# Mutating an antibody Fv against a viral sulfotransferase domain-containing protein

The target, a sulfotransferase domain-containing protein from a viral metagenome: MPYFKNDTINLLFIHIPKTGGSSVEFYFSNKFDVPLNNNSLYLFIDDEIKLTKNILVTSSLQHLTYNQMIQNNHLFNIDFNDIKIITIVRNPYKRIISDLFYLEKINSTTSSEEAFDIINDYLVSDDVDNHNIPQYKFIIDENNKIISNISILKTETLTNNMNDLGYADFDRHDNVNINKVNYFDYLNNKSIEVINDFYHLDFVFFNYNKI

The starting Fv, numbered sequentially along each chain: VH: EVQLQQSGAELVKPGASVKLSCTASGFTFTIFSMHWVKQRPEQGLEWIGRIIPRGGNTKYDPKFQGKATITADTSSNTAYLQLSSLTSEDTAVYYCARGSAMRYWGQGTTLTVSS VL: DIVLTQSQKFMSTSVGDRVSVTCKASQNIIKFLAWYQQKPGQSPKALIYSATFRHSGVPDRFTGSGSGTDFTLTISNVQSEDLAEYFCQQYRSKPLTFGGGTKLEIK

A model of the two together, with the target as the first chain:
């Protein structure tokens, strides 16, 4: 979860995977002149960093959950005074399919029946850099409540949401549908049922419709 | 057609090592986790561990840590289970399976550890 | 570790009957439960995944139900070829674990 801190800004971006977060990270890095590196909690944790900092998490710094960050804040030095917190959520069906393409687990020739087998393995994977974690779990506290004073943006309306936050020069120029695919072609009824059950609270908390 | 073809039965002496193989066909080998399962008549089915063939990431049941080594060769679509310091407790049938829900299983390899 | 308990080790039934094999998890596993059939001398065959979904080619008389901690495999209209041992398996958390099995005998 990238952290943008200098004399004029104190902003924590909780980067939920496959929501368009990279565009926002690069925008904030350029706007606030804060490099995307280990100090801004952006890079993957390699073995040297783990040994040097005694970090016990298995995800990249970029995709830490709020609770993972809090449990390790003695290592990260996040200042919670007057902090601004932002995240982006996405339609759960589109997010999972986008990630399966990103991880190269599916391609354009993958049948929906084959994709269903892949989804079942994906949902229980522990080596996907927190990509499979339900989105709401990135932004809950130790009491299982969504953290207060957070701005929750949506991939589907990201440019408008960023403009409403005062970032009127934000222009989403990365291609969120680079593969030019209909994401629902890869989902059969069985996949939809499993996604509906596993990501249930994402649909409820973020007002996405189940199909 | 998805197939997991396992290597043949092994008869080995205590203290030796053995390497069992599982050759995959009919699917893209690098997409699915590959799992190894031990079966003994009175002990049932025991999960040994799994490998993600892309990248070689492994996870083991703690009971098999140090006993088992799982590897994969993506050029031959083959997963391997190496068992070291064999004892009579390692006598079992060993299965490979695809994915955490184990939709497809190999035919099994019988390992006998006998002096 | 998540312990799966199949309380009945043996069940005896007749062709045409309805039987239920139970599996209880020590922790909430949502629907990350699979059912397997193993006939004597054979490898396990996958029947059910995600607690309730049949794999293609599995007869309709096999039905999975349950969520959370309590799961059931129901075999309706039992056939002679259903003579097998039935195992549940959870895949919610590692290490993956199996139930102890239920041997079904057909009279």
């Amino acid at each position: 979860m990238p952290y943008f801190k200098n004399d004029t800004i104190n902003l924590l971006f909780i980067h939920i995977p496959k929501t368009g977060g990279s565009s926002v990270e690069f925008y904030f890095s350029n706007k606030f002149d804060v490099p995307l590196n280990n100090n801004s909690l952006y890079l993957f944790i390699d073995d040297e960093i783990k040994l040097t900092k005694n970090i016990l998490v298995t995800s990249s710094l970029q995709h830490l959950t709020y609770n993972q960050m809090i449990q390790n804040n003695h290592l990260f030095n996040i200042d919670f005074n007057d902090i601004k917190i932002i995240t982006i959520v996405r339609n759960p069906y589109k997010r999972i399919i986008s990630d399966l393409f990103y991880l190269e687990k599916i391609n354009s020739t993958t049948s929906s029946e084959e994709a269903f087998d892949i989804i079942n393995d994906y949902l229980v994977s522990d080596d996907v850099d927190n990509h499979n974690i339900p989105q709401y779990k990135f932004i809950i506290d130790e009491n299982n409540k969504i953290i207060s004073n957070i701005s929750i943006l949506k991939t589907e309306t990201l440019t408008n949401n960023m403009n409403d936050l005062g970032y009127a020069d934000f222009d989403r120029h990365d291609n969120v549908n680079i593969n030019k695919v209909n994401y629902f072609d890869y989902l059969n009824n069985k996949s939809i049922e499993v996604i509906n059950d596993f990501y249930h609270l994402d649909f409820v908390f973020f007002n996405y419709n189940k199909i | 057609e998805v197939q997991l073809q396992q290597s043949g039965a092994e008869l080995v002496k205590p203290g030796a090592s053995v390497k069992l193989s599982c050759t995959a066909s009919g699917f893209t080998f690098t997409i699915f986790s590959m799992h190894w399962v031990k079966q003994r008549p009175e002990q049932g089915l025991e999960w040994i561990g799994r490998i993600i063939p892309r990248g070689g990431n492994t996870k083991y049941d703690p009971k098999f840590q140090g006993k088992a080594t799982i590897t994969a060769d993506t050029s031959s679509n083959t997963a391997y289970l190496q068992l070291s310091s064999l004892t009579s407790e390692d006598t079992a049938v060993y299965y490979c399976a695809r994915g955490s829900a184990m939709r497809y299983w190999g035919q099994g390899t019988t390992l006998t550890v006998s002096s | 570790d998540i312990v799966l308990t199949q309380s009945q080790k043996f069940m005896s039934t007749s062709v045409g009957d309805r039987v239920s094999v139970t599996c209880k998890a020590s922790q909430n596993i949502i629907k990350f439960l699979a059912w397997y059939q193993q006939k004597p001398g054979q490898s396990p065959k996958a029947l059910i995944y995600s607690a309730t979904f049949r794999h293609s080619g599995v007869p309709d008389r096999f039905t999975g139900s349950g969520s959370g901690t309590d799961f059931t495999l129901t075999i309706s209209n039992v056939q002679s070829e259903d003579l097998a041992e039935y195992f549940c398996q959870q895949y919610r958390s590692k290490p993956l674990t199996f139930g102890g099995g239920t041997k079904l005998e057909i009279k």

Every structure and effect on binding described here is a computed prediction, not a measurement.

## Light F to W at position 32

What happens when F becomes W at position 32, in CDR-L1?

The mutation is predicted to be deleterious. Light F32 lies against the target's hydrophobic L123, V124 and F198, whereas the W design cannot be placed with confidence. The larger ring may fit poorly, but no contacts are available to confirm this. The starting design remains the parent.

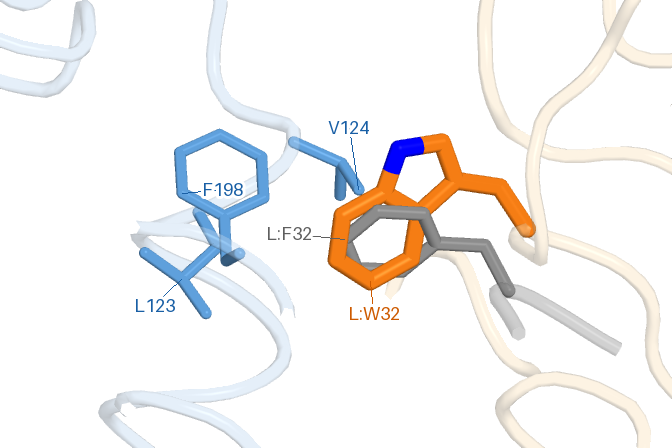
Light F to W at position 32 near target L123, V124 and F198, with the old side chain gray, the new one orange and target residues blue. Only one of the repeated predictions is pictured each time, with dashes for its possible hydrogen bonds; the description keeps to bonds found in a majority of the models.

## Heavy G to S at position 55, light F to Y at position 53

How does the design fare with these mutations in CDR-H2 and CDR-L2?

It is predicted to bind better and becomes the parent. Heavy position 55 has no lasting target contact either way. Light F53 rested on target K190 and E193, while Y53 rests on E193, a polar neighbor that may suit its hydroxyl. Heavy K59 also settles against target D126, and light K94 gains a salt bridge to it. Neither mutation can be credited alone.

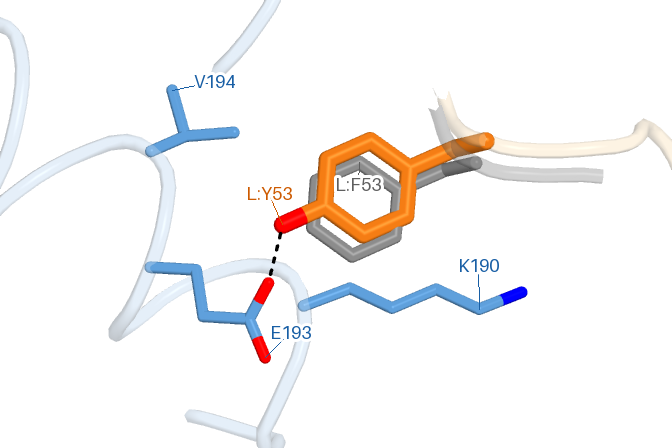
Light F to Y at position 53, with target K190, E193 and V194.

## Light Y to F at position 91

Does removing this CDR-L3 hydroxyl matter?

The change is predicted to be neutral, so the parent stays. Both rings pack against target V124, suggesting that the hydroxyl adds little. Elsewhere, light Y53 trades target E193 for F116, and heavy R54 gains a hydrogen bond to the backbone of target E104.

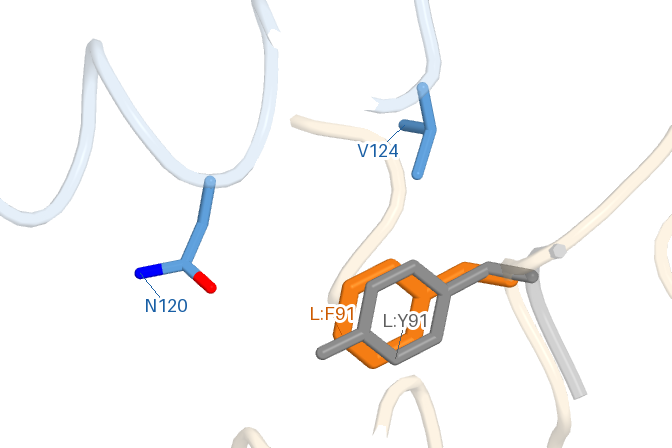
Light Y to F at position 91, with target N120 and V124.

## Heavy I to E at position 52

What does an acidic side chain do here in CDR-H2?

The calculation favors it, and this design becomes the parent. Like I52, heavy E52 touches target D127, though it now brings two negative charges together, and light K94 loses its salt bridge to target D126. However, heavy S55 and N57 both gain hydrogen bonds to D127. These neighboring bonds may outweigh the repulsion.

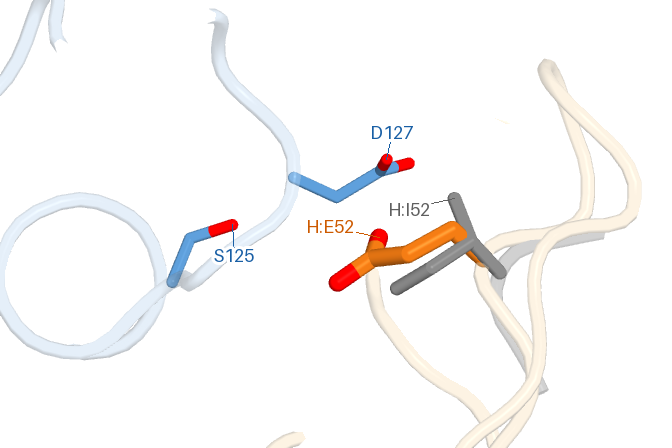
Heavy I to E at position 52, with target S125 and D127.

## Heavy S to R at position 100

How is R received in place of S in CDR-H3?

It is predicted to be strongly deleterious and is dropped. Heavy S100 hydrogen-bonds to target D121 through both backbone and side chain, while the R design yields no reliable binding geometry. Although R could pair with an acid, it plausibly needs more room than this site offers.

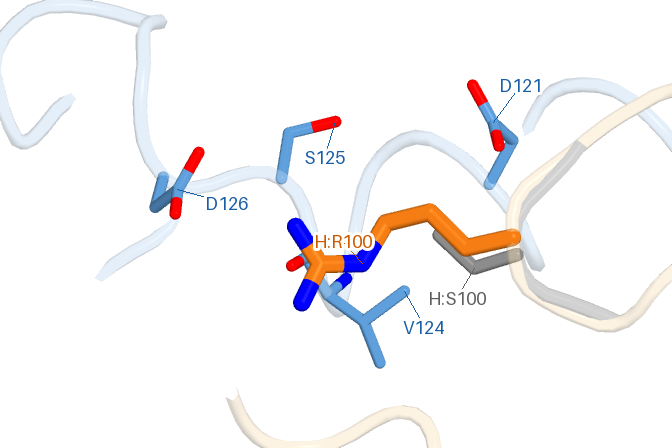
Heavy S to R at position 100, with target D121, V124, S125 and D126.

## Heavy R to Y at position 98, light Y to D at position 53

What follows from pairing these CDR-H3 and CDR-L2 mutations?

Predicted binding is about the same, and the parent is retained. Heavy Y98 gives up the salt bridge from R98 to target D117. Light Y53 had come to hydrogen-bond with target E193, and D53 instead forms a salt bridge with K190. Light Y49 and Y91 gain hydrogen bonds to target D117 and N120, respectively, while heavy I31 and S33 lose backbone bonds. Gains and losses may cancel.

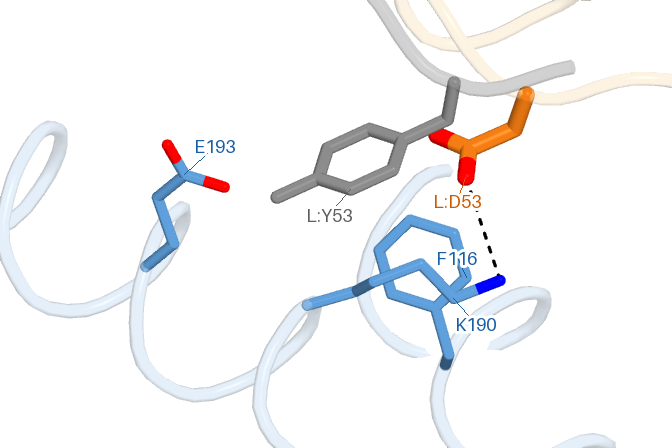
Light Y to D at position 53, with target F116, K190 and E193.

## Heavy S to F at position 33

What is the effect of an aromatic ring at this CDR-H1 position?

The design is predicted to bind worse and is set aside. Heavy F33 keeps the backbone hydrogen bond to target D121 but cannot replace the bond from the S33 hydroxyl. Heavy I31 also loses target K105. New salt bridges in CDR-H2 apparently do not compensate.

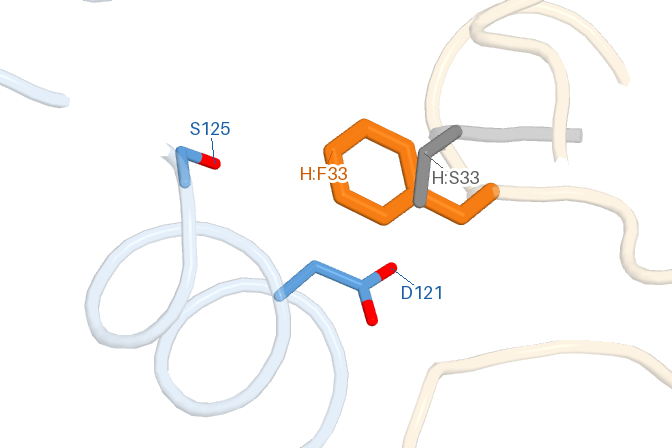
Heavy S to F at position 33, with target D121 and S125.

## Heavy S to N at position 33, heavy R to P at position 50

How do these CDR-H1 and CDR-H2 mutations perform together?

The pair is strongly disfavored by the calculation, leaving the parent in place. Heavy N33, though polar, also keeps only the backbone hydrogen bond to target D121. Heavy P50 forfeits the salt bridge from R50 to target D126, and heavy I31 again loses target K105. Either mutation could be responsible, or both.

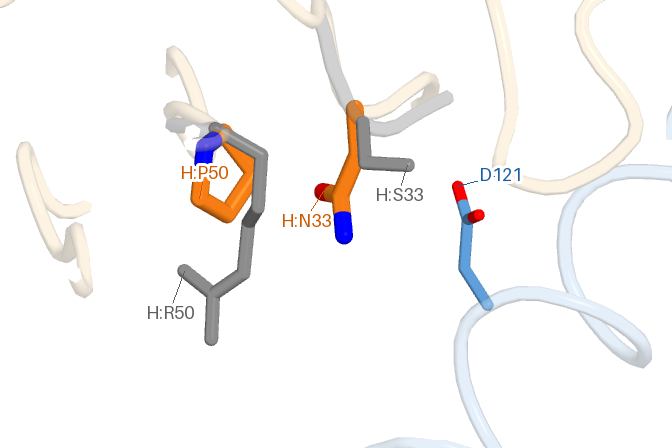
Heavy S to N at position 33 and R to P at position 50, with target D121 and the old binder overlaid on the new pose.

## Heavy S to H at position 55, light F to W at position 32

What happens when this CDR-H2 mutation accompanies W in CDR-L1?

Predicted binding worsens, and neither is kept. Heavy H55 loses the hydrogen bond from S55 to target D127. Light W32 covers target V124 and F198, as F32 does in this parent, but light K94 loses its bond to the V124 backbone. W alone was disfavored earlier, so the cost cannot be assigned solely to H55.

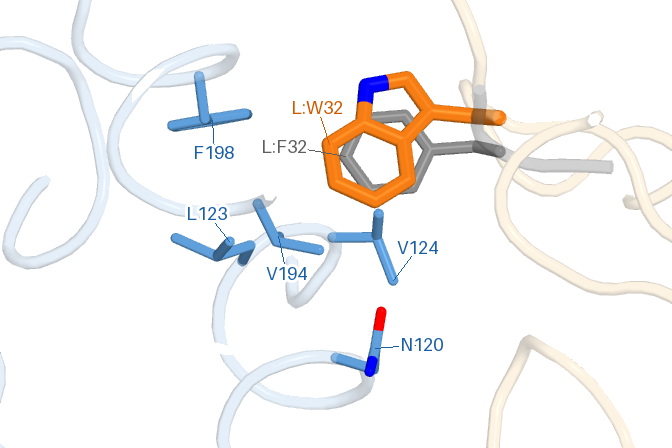
Light F to W at position 32, with target N120, L123, V124, V194 and F198.

## Heavy F to V at position 32

How does a smaller hydrophobic residue fare at this CDR-H1 site?

The calculation disfavors it, so F stays. Heavy F32 spans target D117, I118 and D121 along a helix, while V32 reaches only D121. The reduced coverage probably explains the result.

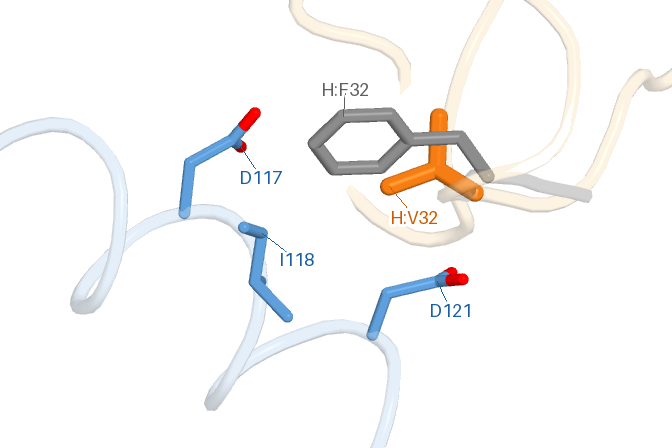
Heavy F to V at position 32, with target D117, I118 and D121.

## Heavy R to Y at position 54, heavy Y to L at position 104

What do these mutations in CDR-H2 and CDR-H3 do?

Together they are predicted to be deleterious, and both are discarded. Heavy R54 only grazed target L103 and E104, as heavy Y104 did target D117, and neither replacement holds a contact. Heavy R98 also loses its salt bridge to D117, so the cost may be partly indirect.

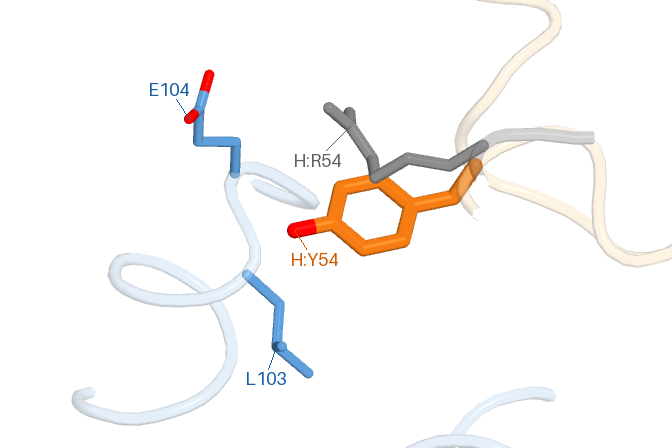
Heavy R to Y at position 54, with target L103 and E104.

## Heavy R to K at position 54, light I to L at position 30

Do these conservative mutations in CDR-H2 and CDR-L1 make a difference?

The design is predicted to bind better and takes over as the parent. Where R54 made glancing contact, heavy K54 hydrogen-bonds to the backbone of target L103 and forms a salt bridge with E104. Light L30 brushes target F198, which I30 did not steadily reach. The contacts point toward K54, but it was not tested alone.

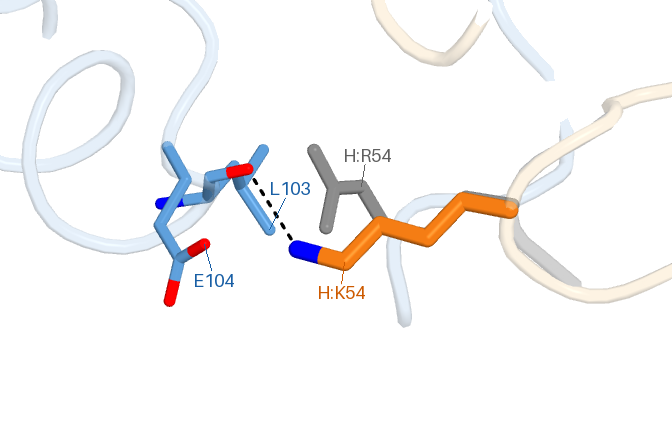
Heavy R to K at position 54, with target L103 and E104.

## Heavy I to Q at position 31, heavy G to N at position 99

What comes of adding amide side chains to CDR-H1 and CDR-H3?

The predicted effect is deleterious, so the parent stands. Heavy Q31 hydrogen-bonds to target T110 and the K105 backbone but loses the packing of I31 against K105 and I118. Heavy N99 bonds to the target D117 backbone and presses on D121, which G99 only skimmed. Heavy F32 and S33 both lose contacts with D121. The new bonds seem a poor exchange, though the two effects cannot be separated.

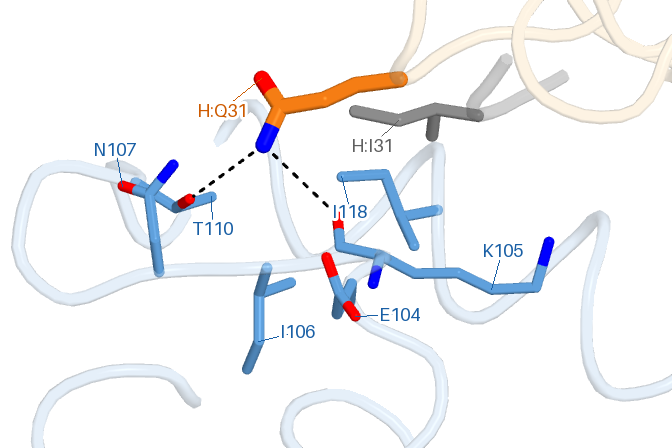
Heavy I to Q at position 31, with target E104, K105, I106, N107, T110 and I118.

## Heavy S to K at position 33, light F to Y at position 32

How does the Fv respond to these mutations in CDR-H1 and CDR-L1?

It is predicted to bind far worse, and the pair is dropped. Heavy K33 abandons both hydrogen bonds to target D121, reaching S125 and D127 instead. Light Y32 keeps target V124 and F198 but loses L123. Heavy K54 and S55 lose hydrogen bonds too. Leaving D121 is a plausible cause, but Y32 may contribute.

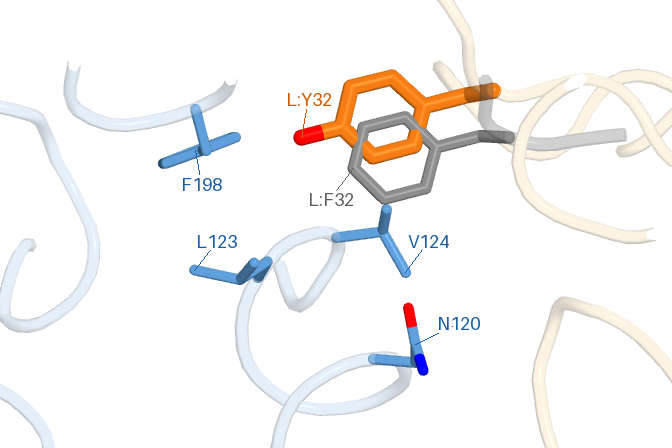
Light F to Y at position 32, with target N120, L123, V124 and F198.

## Heavy A to S at position 101

What does an added hydroxyl do here in CDR-H3?

It is predicted to be neutral and is not carried forward. Heavy S101 hydrogen-bonds to target N120, where A101 had no stable contact. Heavy R103 meanwhile loses its packing against target D117, perhaps offsetting the gain.

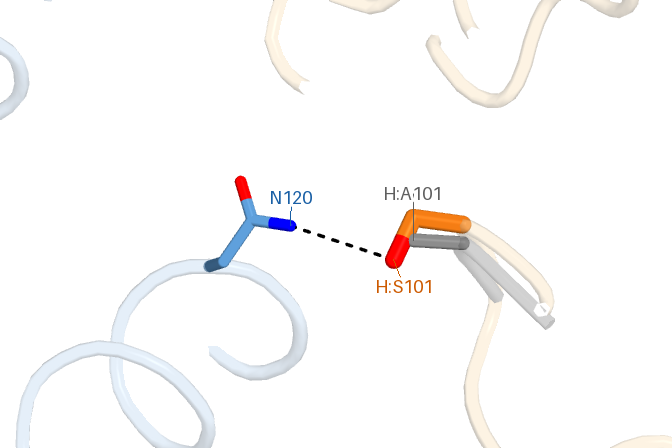
Heavy A to S at position 101, with target N120.

## The best design and what the target wants

The best design carries heavy I to E at position 52, R to K at 54 and G to S at 55, with light I to L at 30 and F to Y at 53. It is predicted to bind far better than the start, with moderate confidence in the modelled interface.

Its sequence: VH: EVQLQQSGAELVKPGASVKLSCTASGFTFTIFSMHWVKQRPEQGLEWIGRIEPKSGNTKYDPKFQGKATITADTSSNTAYLQLSSLTSEDTAVYYCARGSAMRYWGQGTTLTVSS VL: DIVLTQSQKFMSTSVGDRVSVTCKASQNILKFLAWYQQKPGQSPKALIYSATYRHSGVPDRFTGSGSGTDFTLTISNVQSEDLAEYFCQQYRSKPLTFGGGTKLEIK

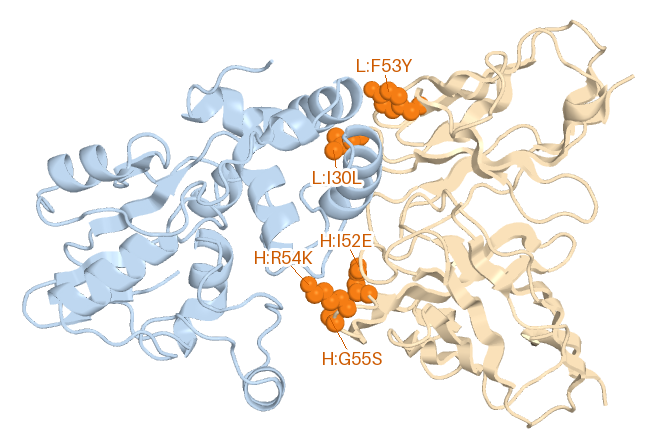
The whole final complex, with the target pale blue, the binder pale orange and side chains that differ from the start as orange spheres.

The predictions favor small hydroxyl side chains, heavy S33 and S100, at target D121. They also favor hydrophobic cover: heavy I31 and F32 over target I118, light F32 over L123, V124 and F198, and either Y or F at light 91 against V124.

The target's acids are met by positive side chains: heavy K54 at E104, R98 and R103 at D117, and R50 and K59 at D126. Target D127 takes hydrogen bonds from heavy S55 and N57, in an arrangement favored with heavy E52 despite its like charge. Light position 53 appears more permissive, reaching target E193 as Y or K190 as D.

The calculations argue against enlarging heavy S33, heavy S100 or light F32, shrinking heavy F32, or trading established packing and bonds to target D121 for new polar contacts elsewhere.